# Reading a nanobody interface, substitution by substitution

The target is a DNA-binding protein from Cytophagales, possibly a single domain of it.

Target sequence: MLHLLKKAQTGVRTREDVYTEFKTLVNMSPLELENWLETKTSRTPGQDTCESELVIDKKISRKLIKILLKKKIMLTKGEYECMDTIVNHINQLYNHKPTNDILVSNWRYALMNLGHDPLKVLEN

The binder is a 116-residue nanobody, with binding loops called CDR1, CDR2 and CDR3.

Starting design: QVQLQESGGGLVQAGGSLRLSCVASGRSFSNDPMVWFRQAPGKERKFVAAIWFRYTEYAESVKGRFTISRDNAKNTVHLQMNSLKPEDTAVYYCHSKDFQEGDDYWGKGTQVTVSS

Modelled complex:
Amino acid sequence: MLHLLKKAQTGVRTREDVYTEFKTLVNMSPLELENWLETKTSRTPGQDTCESELVIDKKISRKLIKILLKKKIMLTKGEYECMDTIVNHINQLYNHKPTNDILVSNWRYALMNLGHDPLKVLEN
Amino acid sequence: QVQLQESGGGLVQAGGSLRLSCVASGRSFSNDPMVWFRQAPGKERKFVAAIWFRYTEYAESVKGRFTISRDNAKNTVHLQMNSLKPEDTAVYYCHSKDFQEGDDYWGKGTQVTVSS
Repeated sequence: MLHLLKKAQTGVRTREDVYTEFKTLVNMSPLELENWLETKTSRTPGQDTCESELVIDKKISRKLIKILLKKKIMLTKGEYECMDTIVNHINQLYNHKPTNDILVSNWRYALMNLGHDPLKVLEN
Repeated sequence: QVQLQESGGGLVQAGGSLRLSCVASGRSFSNDPMVWFRQAPGKERKFVAAIWFRYTEYAESVKGRFTISRDNAKNTVHLQMNSLKPEDTAVYYCHSKDFQEGDDYWGKGTQVTVSS
């Protein structure tokens, strides 16, 4: 699991690689993500910092919901590009993982805006 | 009106134990994170422990000595503090986050003093 969170050094990736990484990293259901995005807390990452990596464009989060509801064969070139962006962003956010207070952190909220809840993969 | 009230603090010798409680009123907190922080005089508040459903998290300095638990029927969170050290001396605060509305709630704190 966590080895897929490491940033790729060369960046050579096929569509199949992108799909596999996406399905591994995006662990929130469309319903979970939709409910999360309706909260006020989902809007707090990046509001009071210069940390651009915490800022998630809501258009990306909404495209993610649409991708999750499609069969693999129906995914477009643009949707694969979006999935690649999401995977890369999730990996980049793990470079800033807090040492504690993860549960109520903007780091976790930013990841959840990308469909990834770190509480589902981190050891308790 | 939403209120958090801590209790169970006091003076204890090093190596001793205390059990803190935080009772919430004004709404149910069963779906919200509950977090303990502590603050020594002149220092910033520091994370101690958190609980949310089945997930728990502890600061490294208290791992293995402190245990967080909750009783949803009583709308209460507990912090069992064992093997206490003088560096655990602080005011302990209970905190809750309402993810839906983005609100933060804080208790008034309870003093814990550990003598050497």

The target's site combines helical residues, including Trp36, Lys40, Thr41, Arg108, Tyr109, Leu119, Leu122 and Glu123, with a loop running from Thr99 to Val104. Numbering is sequential along each chain and follows no antibody scheme.

All structures and binding changes here are computational predictions, not experimental observations. Each mutant is built from, and compared with, the best design so far, called the incumbent. Substitutions are always in the binder.

## S28T+H95F

Problem: How does the starting design respond to S28T in CDR1 together with H95F in CDR3?

Solution: The mutant is predicted to bind better and becomes the incumbent. Position 28 has no stable target contact before or after. Phe95, unlike the histidine, rests against the target's Val104, a natural partner for a nonpolar ring. The binder's Phe99 also gains the target's Trp36, while its Gln100 leaves Thr39. Phe95 is the likelier contributor, but neither substitution is tested alone.

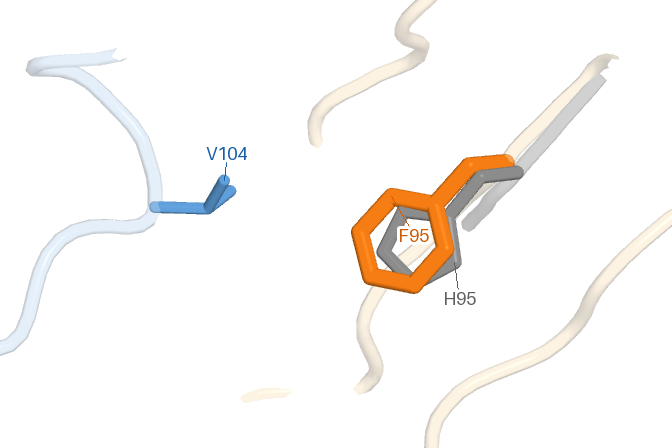
H95F beside the target's Val104, with the old side chain gray, the new one orange and target residues blue. Only one of the repeated predictions is pictured each time, with dashes for its possible hydrogen bonds; the text follows the consensus of the predictions, so the two can differ.

## F99R+G102R

Problem: What happens when F99R+G102R puts two arginines in CDR3?

Solution: The calculation strongly disfavors the pair and finds no reliable bound pose. In the incumbent, Phe99 nestles against the target's Trp36, Thr41 and Tyr109 and hydrogen-bonds to Thr41 through its backbone, while Gly102 grazes Lys40 and Thr41. Lost aromatic packing or positive charge near Lys40 could be responsible.

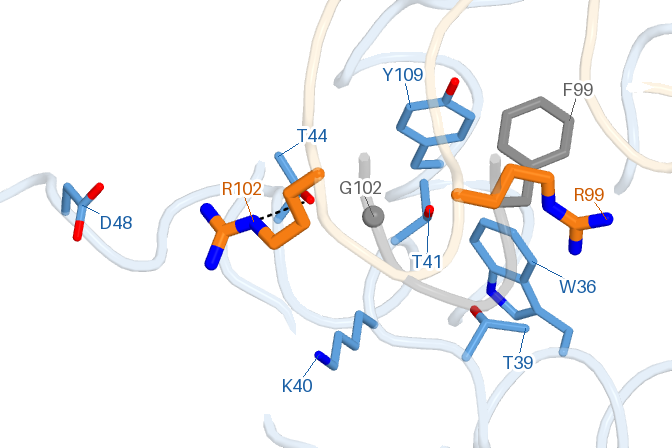
F99R+G102R, with target residues including Trp36, Lys40, Thr41 and Tyr109.

## W52E

Problem: Does W52E, an acid in place of a CDR2 aromatic, change the prediction?

Solution: The mutant comes out about level, so the incumbent stays. Trp52 lies against the target's Leu103, Arg108 and Leu119. Glu52 keeps both leucines and forms a salt bridge with Arg108, while the binder's Tyr55 gains Leu122 and its Gln100 regains Thr39. The charge pairing may simply offset the loss of the large ring.

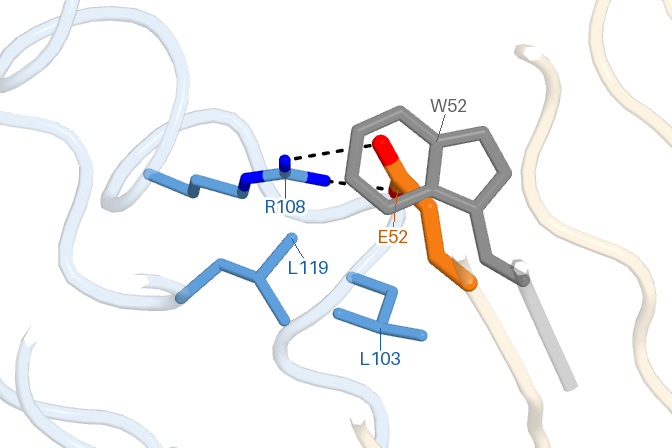
W52E with the target's Leu103, Arg108 and Leu119.

## A50M

Problem: What does A50M, a longer side chain in CDR2, do?

Solution: It is predicted to bind far worse, and no convincing complex emerges. The small Ala50 already touches the target's Leu103, so methionine probably has too little room.

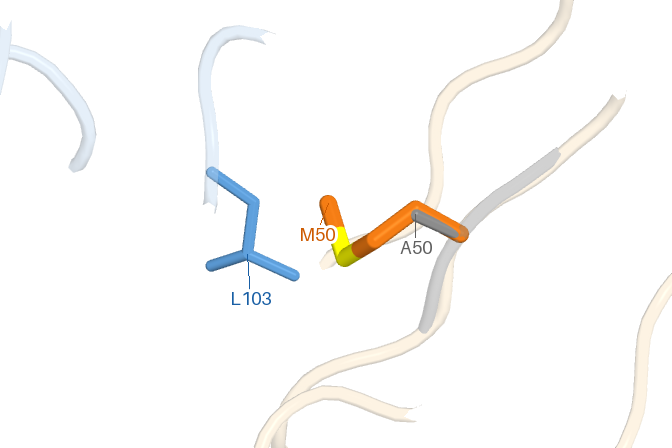
A50M laid onto the earlier design's pose, beside the target's Leu103.

## Q100E

Problem: How does Q100E in CDR3 compare with the incumbent?

Solution: The prediction is essentially unchanged, and the mutant is not kept. Both glutamine and glutamate hydrogen-bond to the target's Lys40 backbone to backbone, which plausibly explains the tolerance. The binder's Trp52 loses Arg108 and its Phe99 loses Trp36, at no evident net cost.

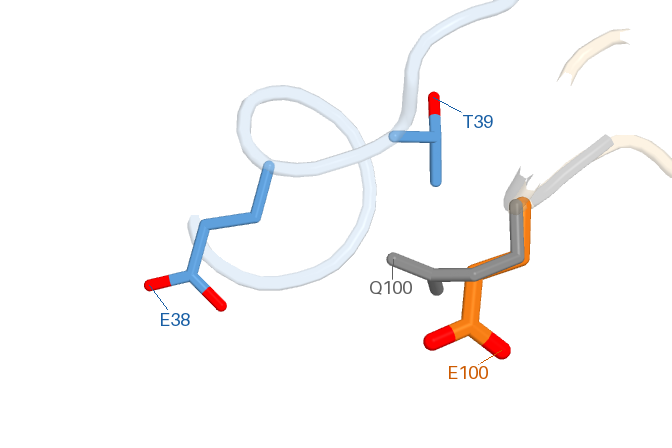
Q100E near the target's Glu38 and Thr39.

## Y55F

Problem: What follows when Y55F removes a hydroxyl from CDR2?

Solution: The mutant comes out behind in the prediction. Tyr55 touches the target's Leu119, and Phe55 adds Leu103 and Leu122. Elsewhere, however, the binder's Trp52 loses Arg108 and its Phe99 loses Trp36. Q100E shows the same losses without a penalty, so the contacts leave this result unexplained.

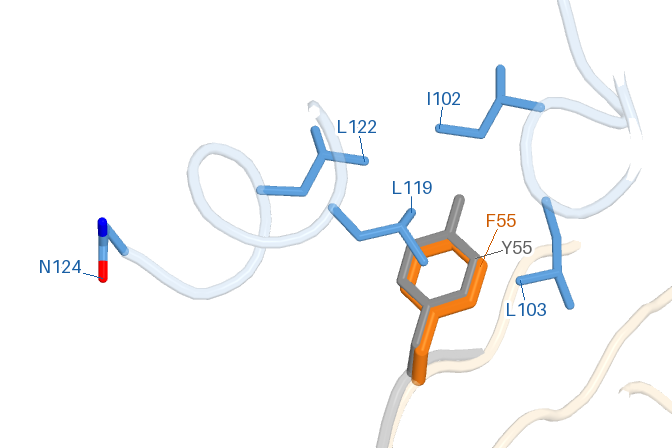
Y55F with target residues including Leu103, Leu119 and Leu122.

## F99L+E101S

Problem: How does CDR3 take F99L+E101S?

Solution: Predicted binding is much worse, with no dependable pose. The pair removes both the ring that meets the target's Trp36 and Tyr109 and the salt bridge from the binder's Glu101 to the target's Lys40. Leucine is nonpolar but not flat, and serine is uncharged, so either could be at fault.

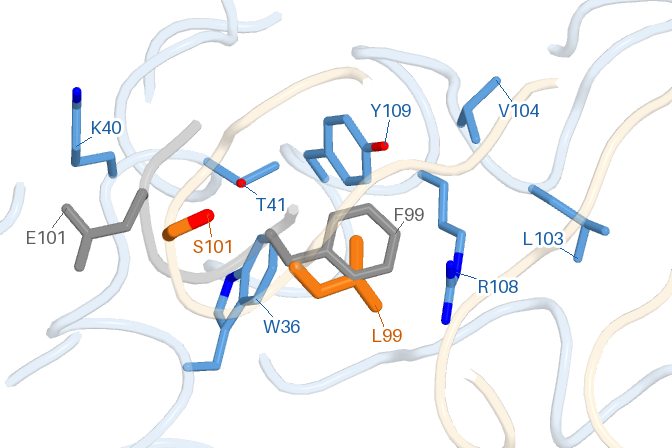
F99L+E101S, with target residues including Trp36, Lys40, Thr41 and Tyr109.

## F95M+F99S

Problem: What if F95M+F99S replaces two CDR3 phenylalanines?

Solution: This mutant falls far behind in the prediction and cannot be placed with confidence. The incumbent uses Phe95 against the target's Val104, and Phe99 against Trp36, Thr41 and Tyr109. Every mutant lacking Phe99 has fared badly, which suggests that the ring matters, though each carries a second substitution.

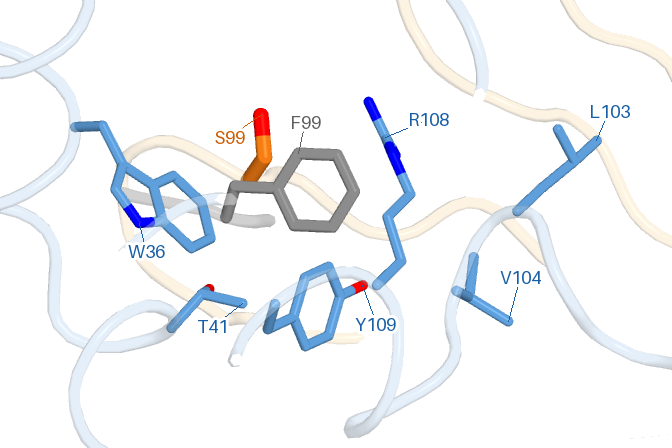
F99S, with target residues including Trp36, Thr41 and Tyr109.

## E57N

Problem: What is the effect of E57N in CDR2?

Solution: The calculation disfavors it. Glu57 lies along the target's Asn100, Asp101 and Ile102 and hydrogen-bonds to the backbone of the latter two. Asn57 touches only Leu103. A shorter, neutral side chain apparently cannot hold this loop as the carboxylate does.

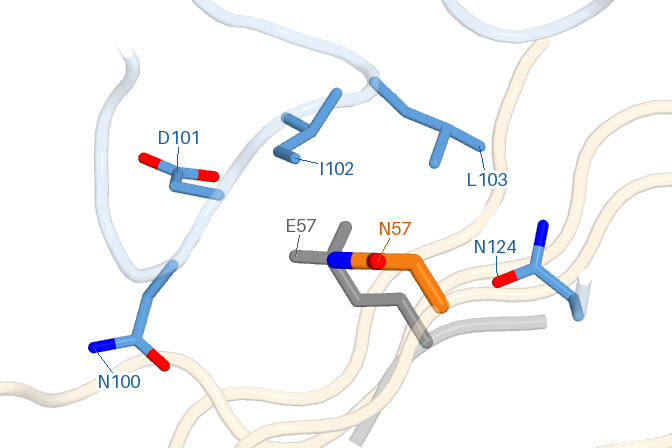
E57N beside target residues including Asn100, Asp101, Ile102 and Leu103.

## D98S

Problem: Where does D98S in CDR3 leave the design?

Solution: It is predicted to bind worse. Asp98 only brushes the target's Thr41, whereas Ser98 makes a backbone hydrogen bond to it. The binder's Tyr55 also gains Lys120, and its Phe99 gains a backbone bond with Lys40. These additions do not explain the decline; aspartate may help shape CDR3.

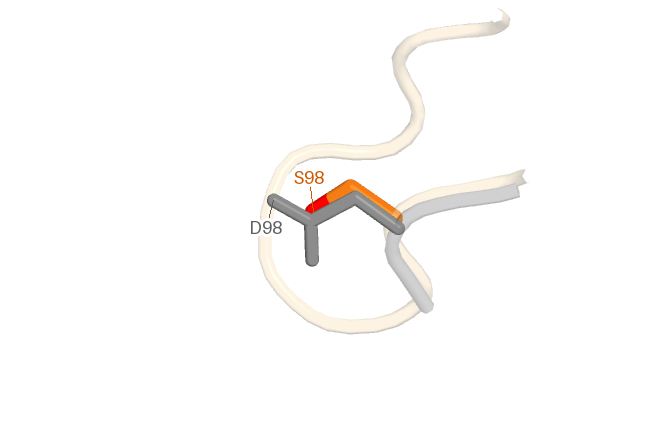
D98S, with no target residue close enough to be drawn.

## D98G

Problem: And D98G, which removes that side chain altogether?

Solution: The calculation disfavors it heavily, yielding no trustworthy pose. Since Asp98 hardly meets the target, a role in supporting the loop would fit both substitutions here, with flexible glycine the more disruptive.

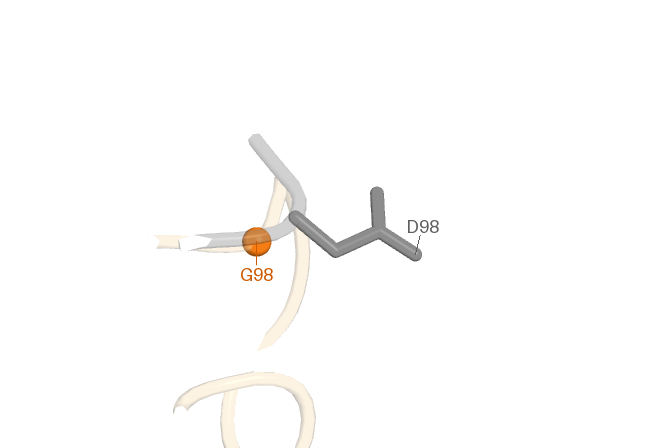
D98G laid onto the earlier design's pose, with no target residue close enough to be drawn.

## F53R

Problem: How does F53R, a positive charge in CDR2, fare?

Solution: The mutant comes out ahead in the prediction and is the new incumbent. Neither Phe53 nor Arg53 holds a steady target contact, and the binder's Trp52 loses Arg108, so the contacts offer no explanation. Arginine may suit an exposed position better, or feel a distant attraction to the target's acidic residues.

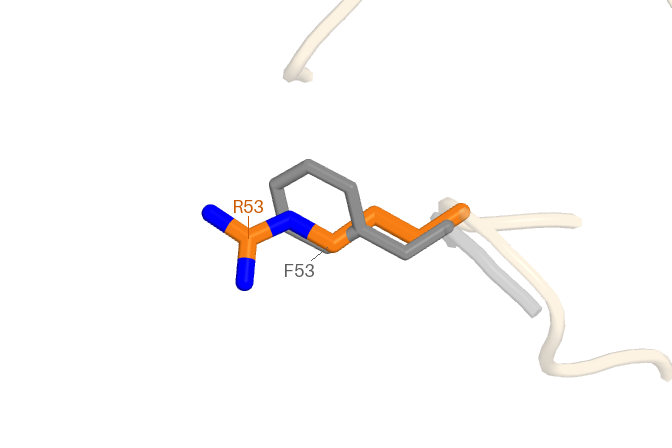
F53R, with no target residue close enough to be drawn.

## W52E with Arg53

Problem: What does W52E do now that its neighbor is arginine?

Solution: This time it is favored by the calculation and is carried forward. Glu52 again keeps the target's Leu103 and Leu119 and forms a salt bridge with Arg108. Now the binder's Arg53 also settles against Leu119 and pairs with Glu123, although its Glu57 loses packing with Asp101 and its Phe99 with Val104. Removing the bulky tryptophan may let Arg53 reach the helix. A substitution's value can depend on its neighbors.

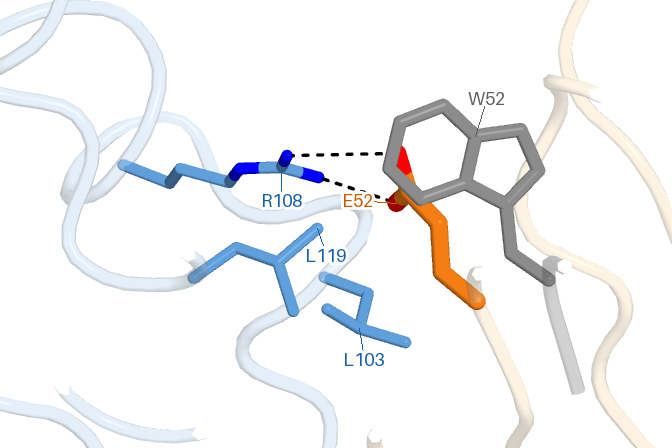
W52E in the Arg53 design, with the target's Leu103, Arg108 and Leu119.

## Y55F with Glu52 and Arg53

Problem: How does Y55F behave in this altered CDR2?

Solution: It is again predicted to bind worse. Both rings now touch the target's Leu103, Leu119 and Leu122. The binder's Glu57 regains packing with Asp101, but its Arg53 slips off Leu119. Tyrosine is preferred in both settings, though no hydrogen bond to the target accounts for it.

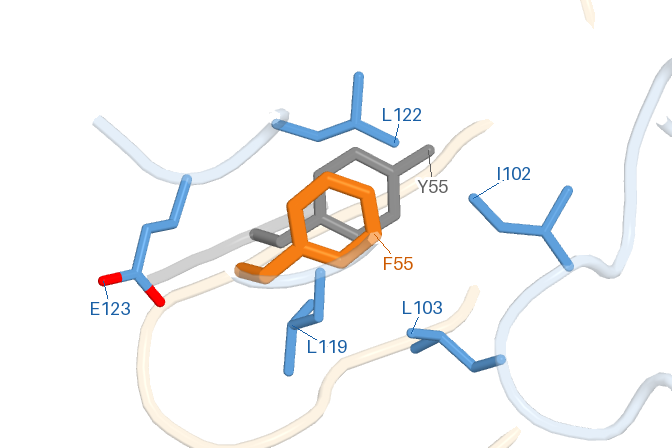
Y55F with target residues including Leu103, Leu119, Leu122 and Glu123.

## E52A+F95G

Problem: What comes of shrinking side chains in CDR2 and CDR3 with E52A+F95G?

Solution: The prediction puts the mutant far behind. Ala52 still touches the target's Leu103 and Leu119 but cannot pair with Arg108, and Gly95 gives up Val104. The binder's framework residue Phe37 also loses Asp101. The cost cannot be divided between the two substitutions.

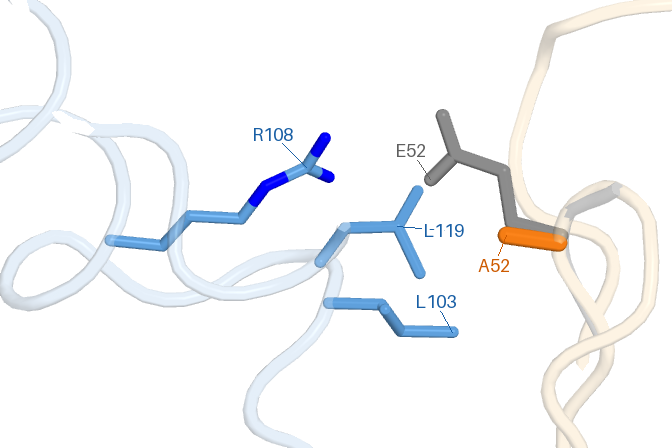
E52A with the target's Leu103, Arg108 and Leu119.

## R53N

Problem: What does R53N in CDR2 change?

Solution: The mutant is disfavored by the calculation. Arg53 leans on the target's Leu119 and forms a salt bridge with Glu123, while Asn53 scarcely reaches Glu123. Length and positive charge both seem useful here.

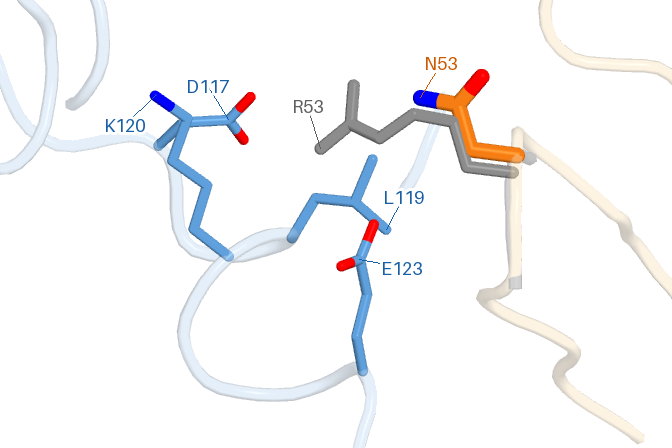
R53N with the target's Asp117, Leu119, Lys120 and Glu123.

## E52L

Problem: How does E52L compare with the glutamate in CDR2?

Solution: Leucine comes out behind in the prediction. It keeps the target's Leu103 and Leu119 but forfeits the Arg108 salt bridge, while the binder's Phe37 loses Asp101 and its Arg53 loses Leu119. With Arg53 present, glutamate outperforms both tryptophan and leucine, suggesting that its charge matters.

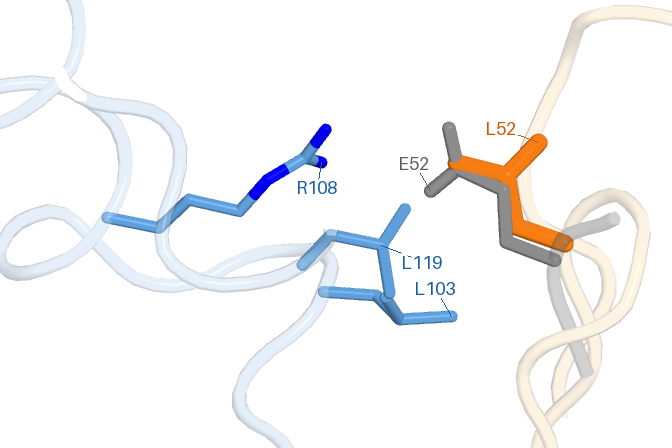
E52L with the target's Leu103, Arg108 and Leu119.

## E52T+Q100F

Problem: What is the result of E52T in CDR2 combined with Q100F in CDR3?

Solution: The pair is predicted to bind far worse, and its pose is unresolved. Threonine cannot reproduce Glu52's salt bridge with the target's Arg108, and a bulky Phe100 might disturb the binder backbone that bonds to Lys40. Neither is tested separately.

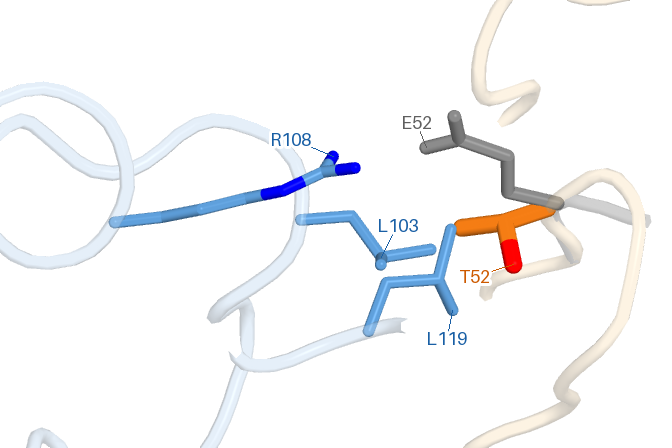
E52T laid onto the earlier design's pose, with the target's Leu103, Arg108 and Leu119.

## What this target asks of a binder

The best design carries S28T+W52E+F53R+H95F. It is predicted to bind far better than the start, with a confidently modelled interface.

Final design: QVQLQESGGGLVQAGGSLRLSCVASGRTFSNDPMVWFRQAPGKERKFVAAIERRYTEYAESVKGRFTISRDNAKNTVHLQMNSLKPEDTAVYYCFSKDFQEGDDYWGKGTQVTVSS

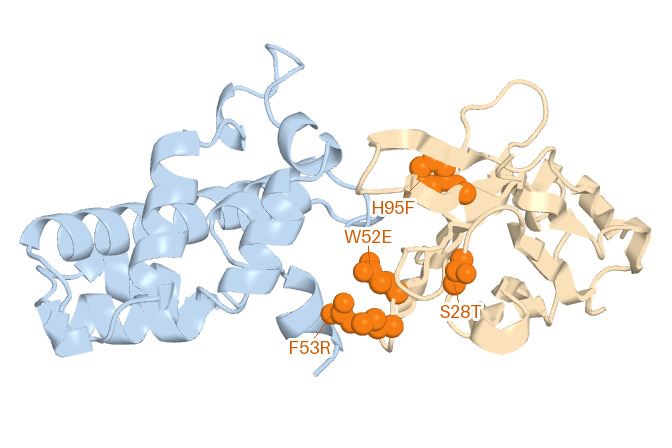
The whole final complex, with the target pale blue, the binder pale orange and side chains that differ from the start as orange spheres.

In CDR2, the predictions favor complementary charges bordering the target's leucines: Glu52 facing Arg108, together with Arg53 facing Glu123. They prefer tyrosine at 55 against Leu103, Leu119 and Leu122, a small residue at 50, and glutamate at 57 to bond with the target's loop backbone. The binder's Pro33, Val35, Phe37 and Phe47 also cover that loop, though none is varied.

In CDR3, they favor keeping Asp98, which probably shapes the loop. Evidence from paired substitutions also points to Phe95 against the target's Val104, Phe99 against Trp36, Thr41 and Tyr109, and Glu101 opposite Lys40. The binder's Lys97, never varied, rests on Thr41 and Tyr109. Position 100 binds through its backbone and accepts glutamine or glutamate.

The predictions argue against bulk at 50, losing the charges at 52, 53 or 57, removing Tyr55's hydroxyl, replacing Asp98 with serine or glycine and, less certainly, giving up the ring at 99. Extra contacts alone do not ensure better predicted binding.